Designing a minibinder against a JAB domain-containing protein

The target is a JAB domain-containing protein from Planctomycetota: MSDSSTEHDAARPSGDQREWCWVLVGSRRGRVWYMRRLRRSVGRATNVEFDGLSVLEREERRGDVVGFFHTHPSSPAAPSQRDVDTMRAWVSAFGKPLLCVIEGVDGLAGYRFDDDRSKGVRLPLVEKFPRGVVIGVEDDAR

The starting minibinder is: MSVEEERRRVYDEGLRVARDPGATDEEKEAIAEKMADLIPPPDEVKDDPEAEEEYRRVLRKRIRLLLKFGLFSSR

Modelled complex:
């Protein structure tokens, strides 16, 4: 199955169960997170095109990695246990909170992972700016 | 060999090690050192040898964590 973005919507077979993922870049200002997907940075989640070294290099040079976006093509927008384990490891490696944003069958949802024991705190996603920017606003514990 | 070709070769070796359930900690440490050499230090430390060495130490540690947890692959 092709992983080309030019074939993503028009030529994919019915029932494609593959997840797609991207790096999120942006900033946190107080309780507000600004983020956008870094152009197709990692490709399909079920494929080995995820380039962790490039993610590290981006963070070391710019400090603007804020998290990861991926899709659940046949499940809700909630982090699986594998997602939780993965996010805990990234937070440990980066030494800072990171976001997990998921597009599932029931829409888009955001979660903040603060440390290596986090289960993901819901991060309400308030709106998109033009050009694909997403805003998340930390709320009281829900 | 060009810088880009060496970067690709080292990254591909890192992926192989990260995916190999039989890979030892020693193998992971060795490839983490090579992978750290691929990331240039930020401008803030380039003229300060002690800061540059601390940067590289932290970077090697981060890479070892990514290899240990298989974070170069999302499966």
């Amino acid at each position: 199955m092709s992983d080309s973005s030019t074939e993503h919507d028009a030529a994919r077979p019915s029932g494609d169960q593959r997840e797609w993922c991207w790096v999120l870049v942006g900033s946190r200002r107080g309780r507000v997170w600004y983020m956008r997907r870094l152009r197709r940075s990692v490709g399909r989640a079920t494929n080995v095109e995820f380039d962790g070294l490039s993610v590290l290099e981006r963070e070391e040079r710019r400090g603007d990695v804020v998290g990861f976006f991926h899709t659940h093509p046949s499940s809700p927008a909630a982090p699986s246990q594998r997602d939780v384990d993965t996010m805990r490891a990234w937070v440990s490696a980066f030494g800072k909170p990171l976001l997990c944003v998921i597009e599932g069958v029931d829409g888009l949802a955001g979660y903040r992972f603060d440390d290596d024991r986090s289960k993901g705190v819901r991060l309400p996603l308030v709106e998109k700016f033009p050009r694909g920017v997403v805003i998340g606003v930390e709320d009281d514990a829900r | 060999m060009s810088v880009e070709e060496e970067r690709r070769r080292v990254y591909d070796e890192g992926l192989r090690v990260a995916r190999d359930p039989g890979a030892t900690d020693e193998e992971k440490e060795a490839i983490a050192e090579k992978m750290a050499d691929l990331i240039p230090p930020p401008d803030e430390v380039k003229d300060d040898p002690e800061a540059e060495e601390e940067y590289r130490r932290v970077l090697r540690k981060r890479i070892r964590l990514l290899l240990k947890f298989g974070l170069f692959s999302s499966r």

The site centres on two target helices. One presents greasy Leu53 and Leu56 beside acidic Glu57 and Glu60, and the other presents Ala89, Trp90 and Ala93. The binder meets them with its three helices, a connecting loop and its C-terminal tail. All structures and binding effects here are computed rather than measured, and may be mistaken.

1. What does I39H+L66F do to the starting design? Predicted binding is reduced. The binder's loop residue Ile39 touches target Leu53 and Glu57, and its third-helix Leu66 rests on target Leu56, Trp90 and Ala93. Rings may fit these places poorly, but the variant's position on the target is too uncertain to tell.

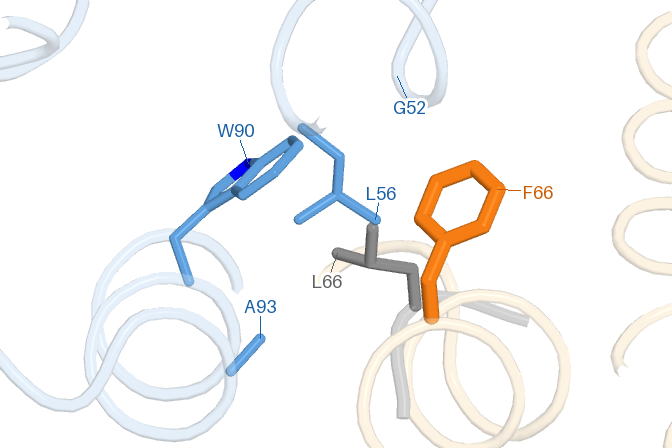
L66F near target Leu56, Trp90 and Ala93, with the variant overlaid on the earlier pose, the old side chain gray, the new one orange and target residues blue. Dashes in these pictures mark polar contacts in a single prediction; the text counts only contacts that most of the models share.

2. How does I39V+F69Y fare? It is predicted to be harmful. Valine shortens the binder's contact residue for target Leu53, while tyrosine adds a hydroxyl to the third-helix ring lying on target Ala89. No reliable pose emerges to show which matters.

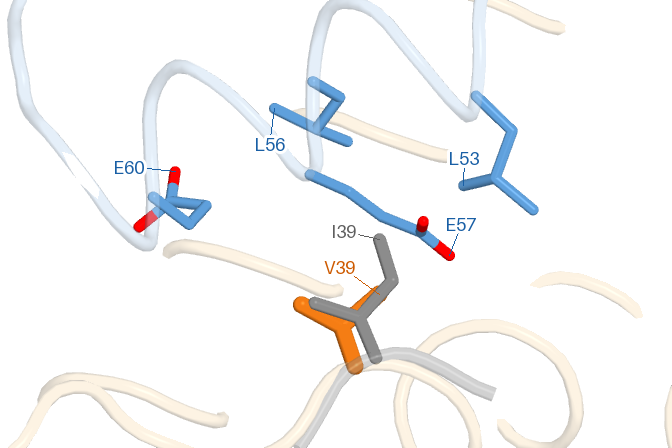
I39V beside target Leu53, Leu56, Glu57 and Glu60.

3. What about R7Y+I39V? This pair is predicted to diminish binding. Arg7, in the binder's first helix, forms a salt bridge with target Glu57 that uncharged tyrosine cannot make. That is a plausible cost, though Ile39 also changes and the pose is uncertain.

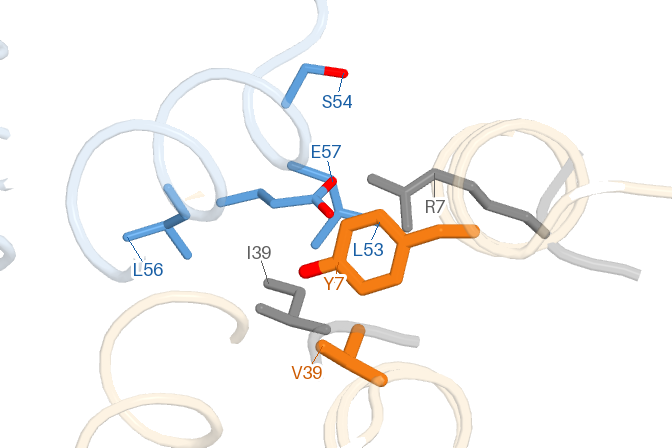
R7Y+I39V overlaid on the earlier pose, near target Leu53, Ser54, Leu56 and Glu57.

4. Where does R7N+L65F lead? It is predicted to impair binding. Asparagine also removes the charge facing target Glu57, and phenylalanine adds bulk where the binder's third helix meets target Ala93. Without a dependable pose, neither can be singled out.

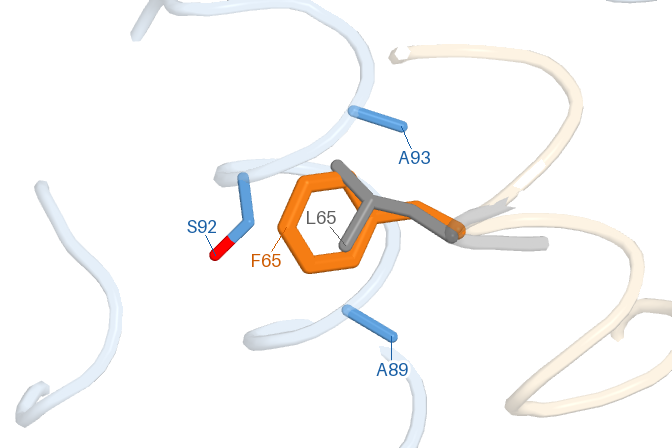
L65F near target Ala89, Ser92 and Ala93.

5. What follows from Y11F+F69L? Predicted binding is reduced. The binder's first-helix Tyr11 hydrogen-bonds to target Asp51, which phenylalanine's side chain cannot do, and leucine replaces the ring on target Ala89. The lost hydroxyl may matter, but the new contacts are unresolved.

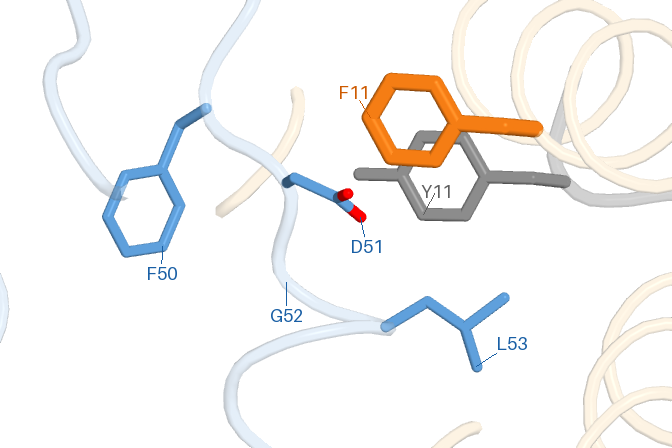
Y11F beside target Phe50, Asp51, Gly52 and Leu53.

6. What is the effect of Y55E+R75K? It is predicted to be harmless, with no gain, and is not kept. The binder's third-helix Tyr55 and terminal Arg75 only graze target Glu60 and Arg82, respectively. Each replacement sits near a like charge, perhaps tolerated because these contacts are marginal.

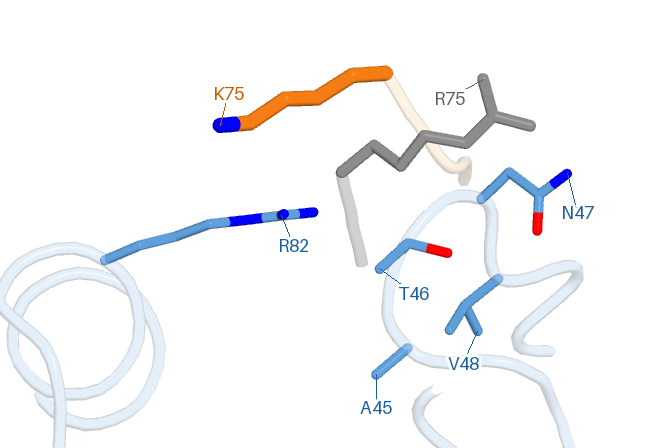
R75K near target Thr46, Asn47, Val48 and Arg82.

7. How does the design respond to R19K+R62S? The pair is predicted to be harmful, and its pose is uncertain. The binder's first-helix Arg19 has no steady partner. Its third-helix Arg62, however, pairs with target Glu60 and hydrogen-bonds to the backbone of target Ala93 and Phe94. Serine lacks that charge and reach, making it the likelier cause.

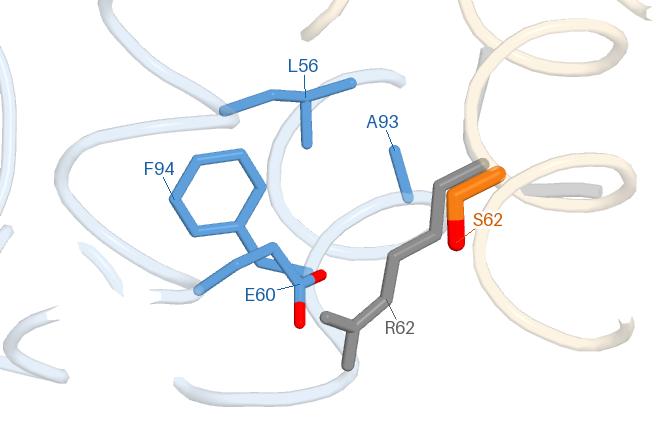
R62S overlaid on the earlier pose, near target Leu56, Glu60, Ala93 and Phe94.

8. What happens with Y55F+S74F? Predicted binding is improved, making this the best design so far. In the binder's tail, Ser74 offered a backbone hydrogen bond to target Arg82. Phe74 instead settles among target Cys21, Phe50, Phe68, His70, Asp83, Thr86 and Met87, and bonds backbone to backbone with target Val48. Filling this largely nonpolar pocket probably helps, although binder Phe55 also comes to rest on target Glu60, and binder Arg19 gains a salt bridge with target Glu49.

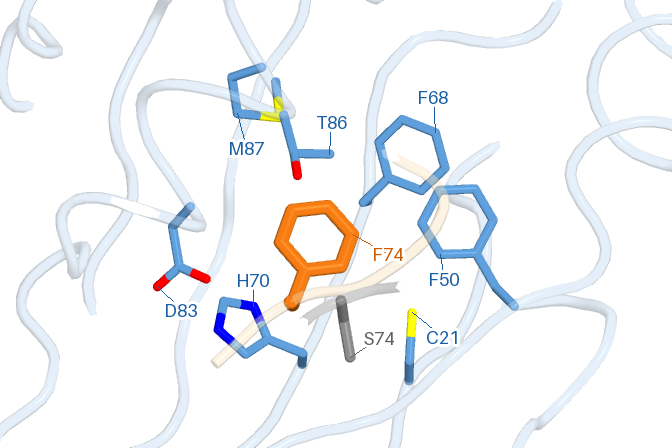
S74F among target Cys21, Phe50, Phe68, His70 and Met87, with the old binder overlaid on the new pose.

9. What does Y11N+I39V bring to this design? Predicted binding is essentially unchanged, so the pair is set aside. Binder Asn11 trades tyrosine's hydrogen bonds to the backbone of target Phe50 and Gly52 for bonds to Asp51 and the Leu53 backbone. Binder Val39 leaves target Leu53 and Leu56, keeps Glu57 and reaches Glu60. The exchanges may roughly cancel.

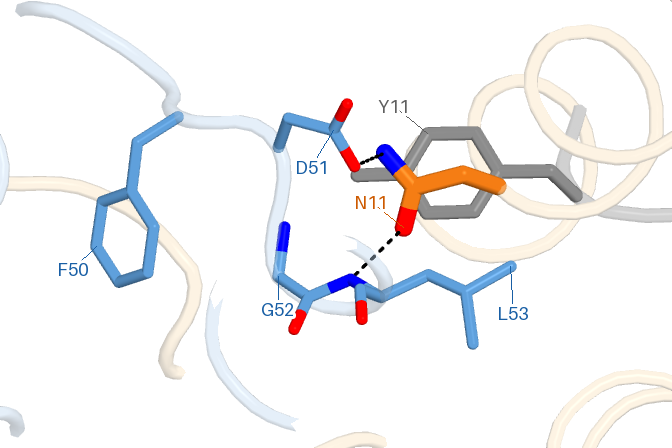
Y11N beside target Phe50, Asp51, Gly52 and Leu53.

10. And I39V+L71A? It is predicted to boost binding greatly, and both substitutions are carried forward. Binder Val39 retains only target Glu57. In the tail, Ala71 gives up leucine's contacts with target Asp85 and Ala89 but keeps Thr86 and a backbone hydrogen bond to Trp90. Binder Phe69 gains contacts with target Arg82 and Ala89. Less bulk may let the tail seat better, but the contacts do not fully explain so large a gain.

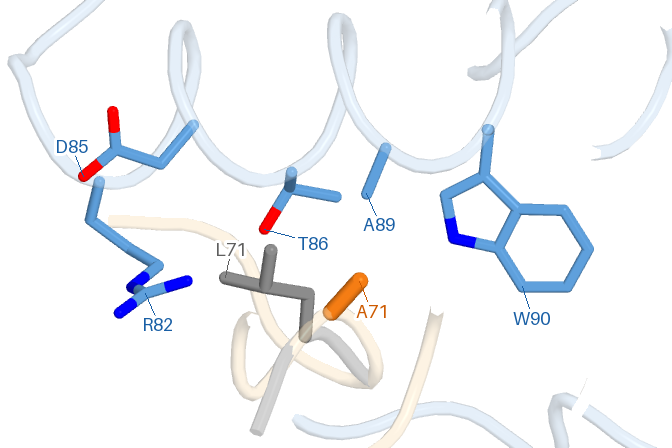
L71A near target Arg82, Asp85, Thr86, Ala89 and Trp90.

11. Does R19H+S73N make a difference? Predicted binding stays about level, and the pair is not adopted. Binder His19 replaces the salt bridge to target Glu49 with a hydrogen bond. In the tail, Asn73 contacts target Asn47 rather than Glu49 and preserves the backbone bond to Thr86. These polar alternatives seem comparable.

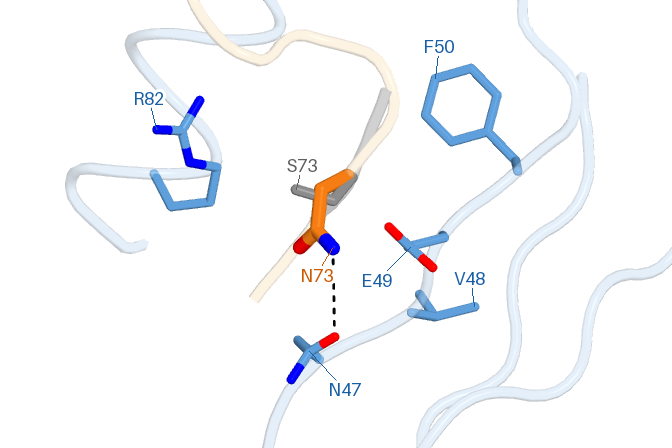
S73N near target Asn47, Val48, Glu49 and Arg82.

12. What comes of P40E+R62I? It is predicted to impair binding severely. The binder's loop residue Pro40 lay against target Glu57, where glutamate now puts acid beside acid. Binder Ile62 still touches target Leu56 but loses arginine's salt bridge to Glu60 and hydrogen bond to Ala93. Both substitutions plausibly worsen the match to this acidic helix.

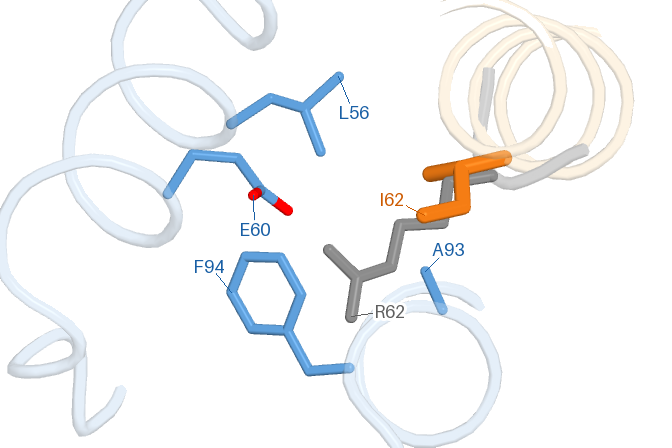
R62I beside target Leu56, Glu60, Ala93 and Phe94.

13. How does Y11N+F69E compare? It is predicted to be helpful and becomes the best design so far. Binder Asn11 again hydrogen-bonds to target Asp51, replacing tyrosine's backbone bonds and Leu53 contact, while binder Arg7 gains a salt bridge with target Glu57. Binder Glu69 keeps phenylalanine's contacts with target Ala89 and Arg82. Its charge may suit that arginine, though no salt bridge appears. Y11N was also in the neutral pair of step 9, so the credit remains unclear.

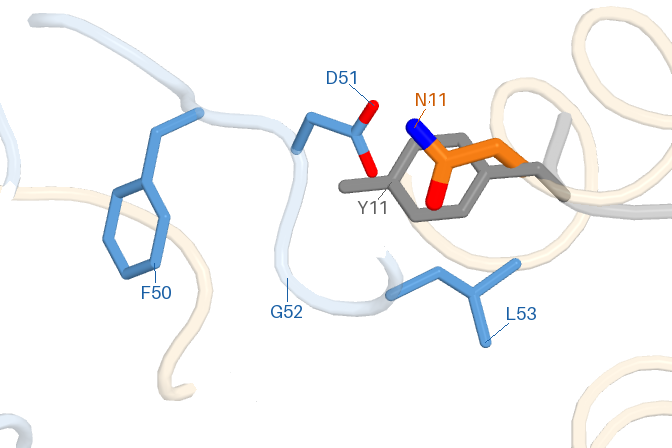
Y11N near target Phe50, Asp51, Gly52 and Leu53.

14. What results from S73L+F74Y? Predicted binding is sharply reduced. Binder Leu73 loses serine's contacts with target Glu49 and Thr86. Binder Tyr74 keeps only target Cys21 and Phe50 from the pocket and loses the backbone bond to Val48. The pocket may have no room for a hydroxyl, though leucine could also dislodge the tail.

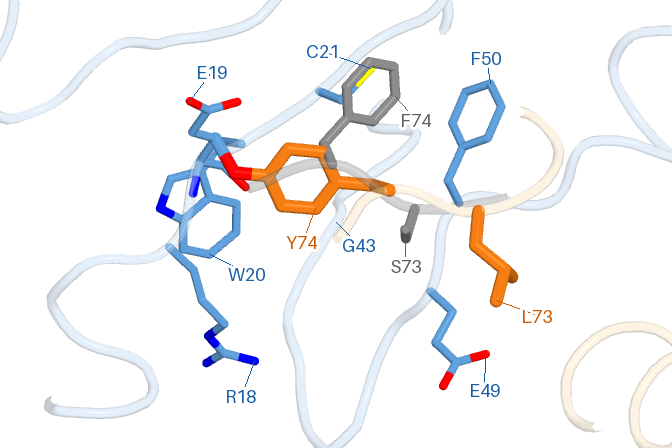
S73L+F74Y near target Glu19, Cys21, Glu49 and Phe50, with the old binder overlaid on the new pose.

15. What does K46A+L59N do? It is predicted to be harmless but no better, and is left behind. Binder loop position 46 has no steady target contact either way. On the third helix, Leu59 merely brushes target Leu56, and Asn59 brushes Glu60. Both positions appear peripheral.

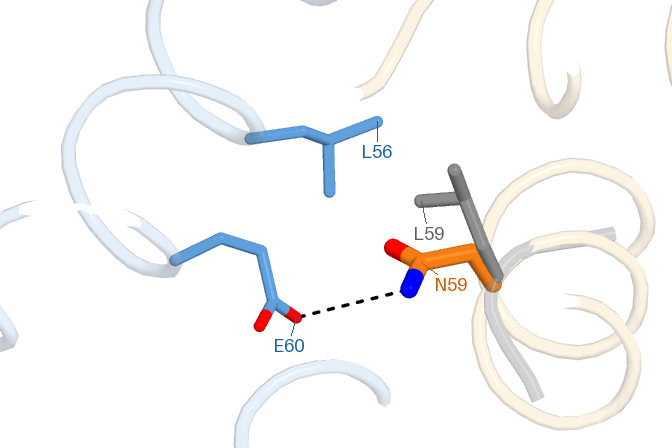
L59N near target Leu56 and Glu60.

16. What about L66W+R75K? The pair is predicted to diminish binding. Binder Trp66 touches the same target residues as leucine: Leu56, Ala89, Trp90 and Ala93. Binder Lys75 likewise keeps arginine's contacts with target Asn47, His72, Arg82 and Asp83. Farther away, binder Arg7 and Asn11 lose their bonds to target Asp51. Tryptophan's bulk might shift the binder, but the local contacts do not explain the decline.

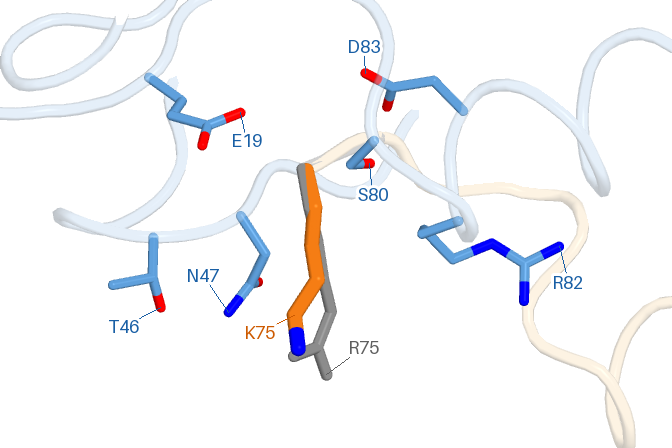
R75K near target Asn47, Ser80, Arg82 and Asp83.

The best design overall comes from step 13 and carries Y11N+I39V+Y55F+F69E+L71A+S74F. Its interface is confidently modelled, and its predicted binding is far better than at the start: MSVEEERRRVNDEGLRVARDPGATDEEKEAIAEKMADLVPPPDEVKDDPEAEEEFRRVLRKRIRLLLKEGAFSFR

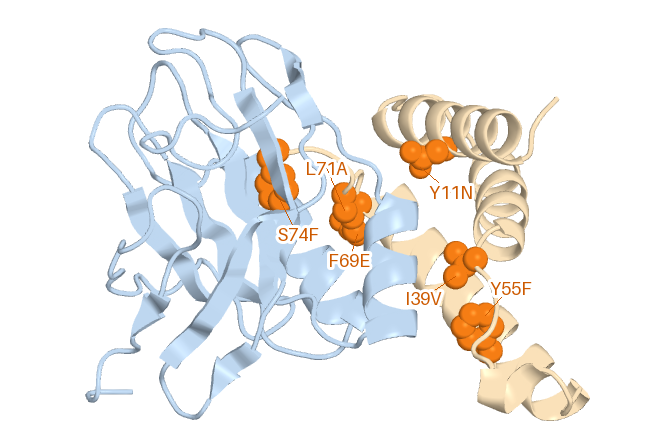
The final complex, with the target pale blue, the binder pale orange and the side chains that differ from the start as orange spheres.

What does this target want from a binder? Since every substitution came with a partner, the lessons are inferences. The predictions favor phenylalanine at binder position 74, filling the pocket around target Phe50, Phe68 and Met87, with small Ala71 and polar Ser73 in a tail that hydrogen-bonds through its backbone. They favor binder Arg7, Arg19 and Arg62 facing the target's acidic residues, and a hydrogen-bonding side chain at position 11 near target Asp51. Binder Met35, Leu38, Ile63 and Leu66 supply nonpolar cover for target Leu53, Leu56 and Trp90. The favored design also has valine at 39, phenylalanine at 55 and glutamate at 69.

The predictions argue against removing the binder's positive charge at 7 or 62, placing an acid at 40, putting an aromatic ring at 66, or combining leucine at 73 with tyrosine at 74.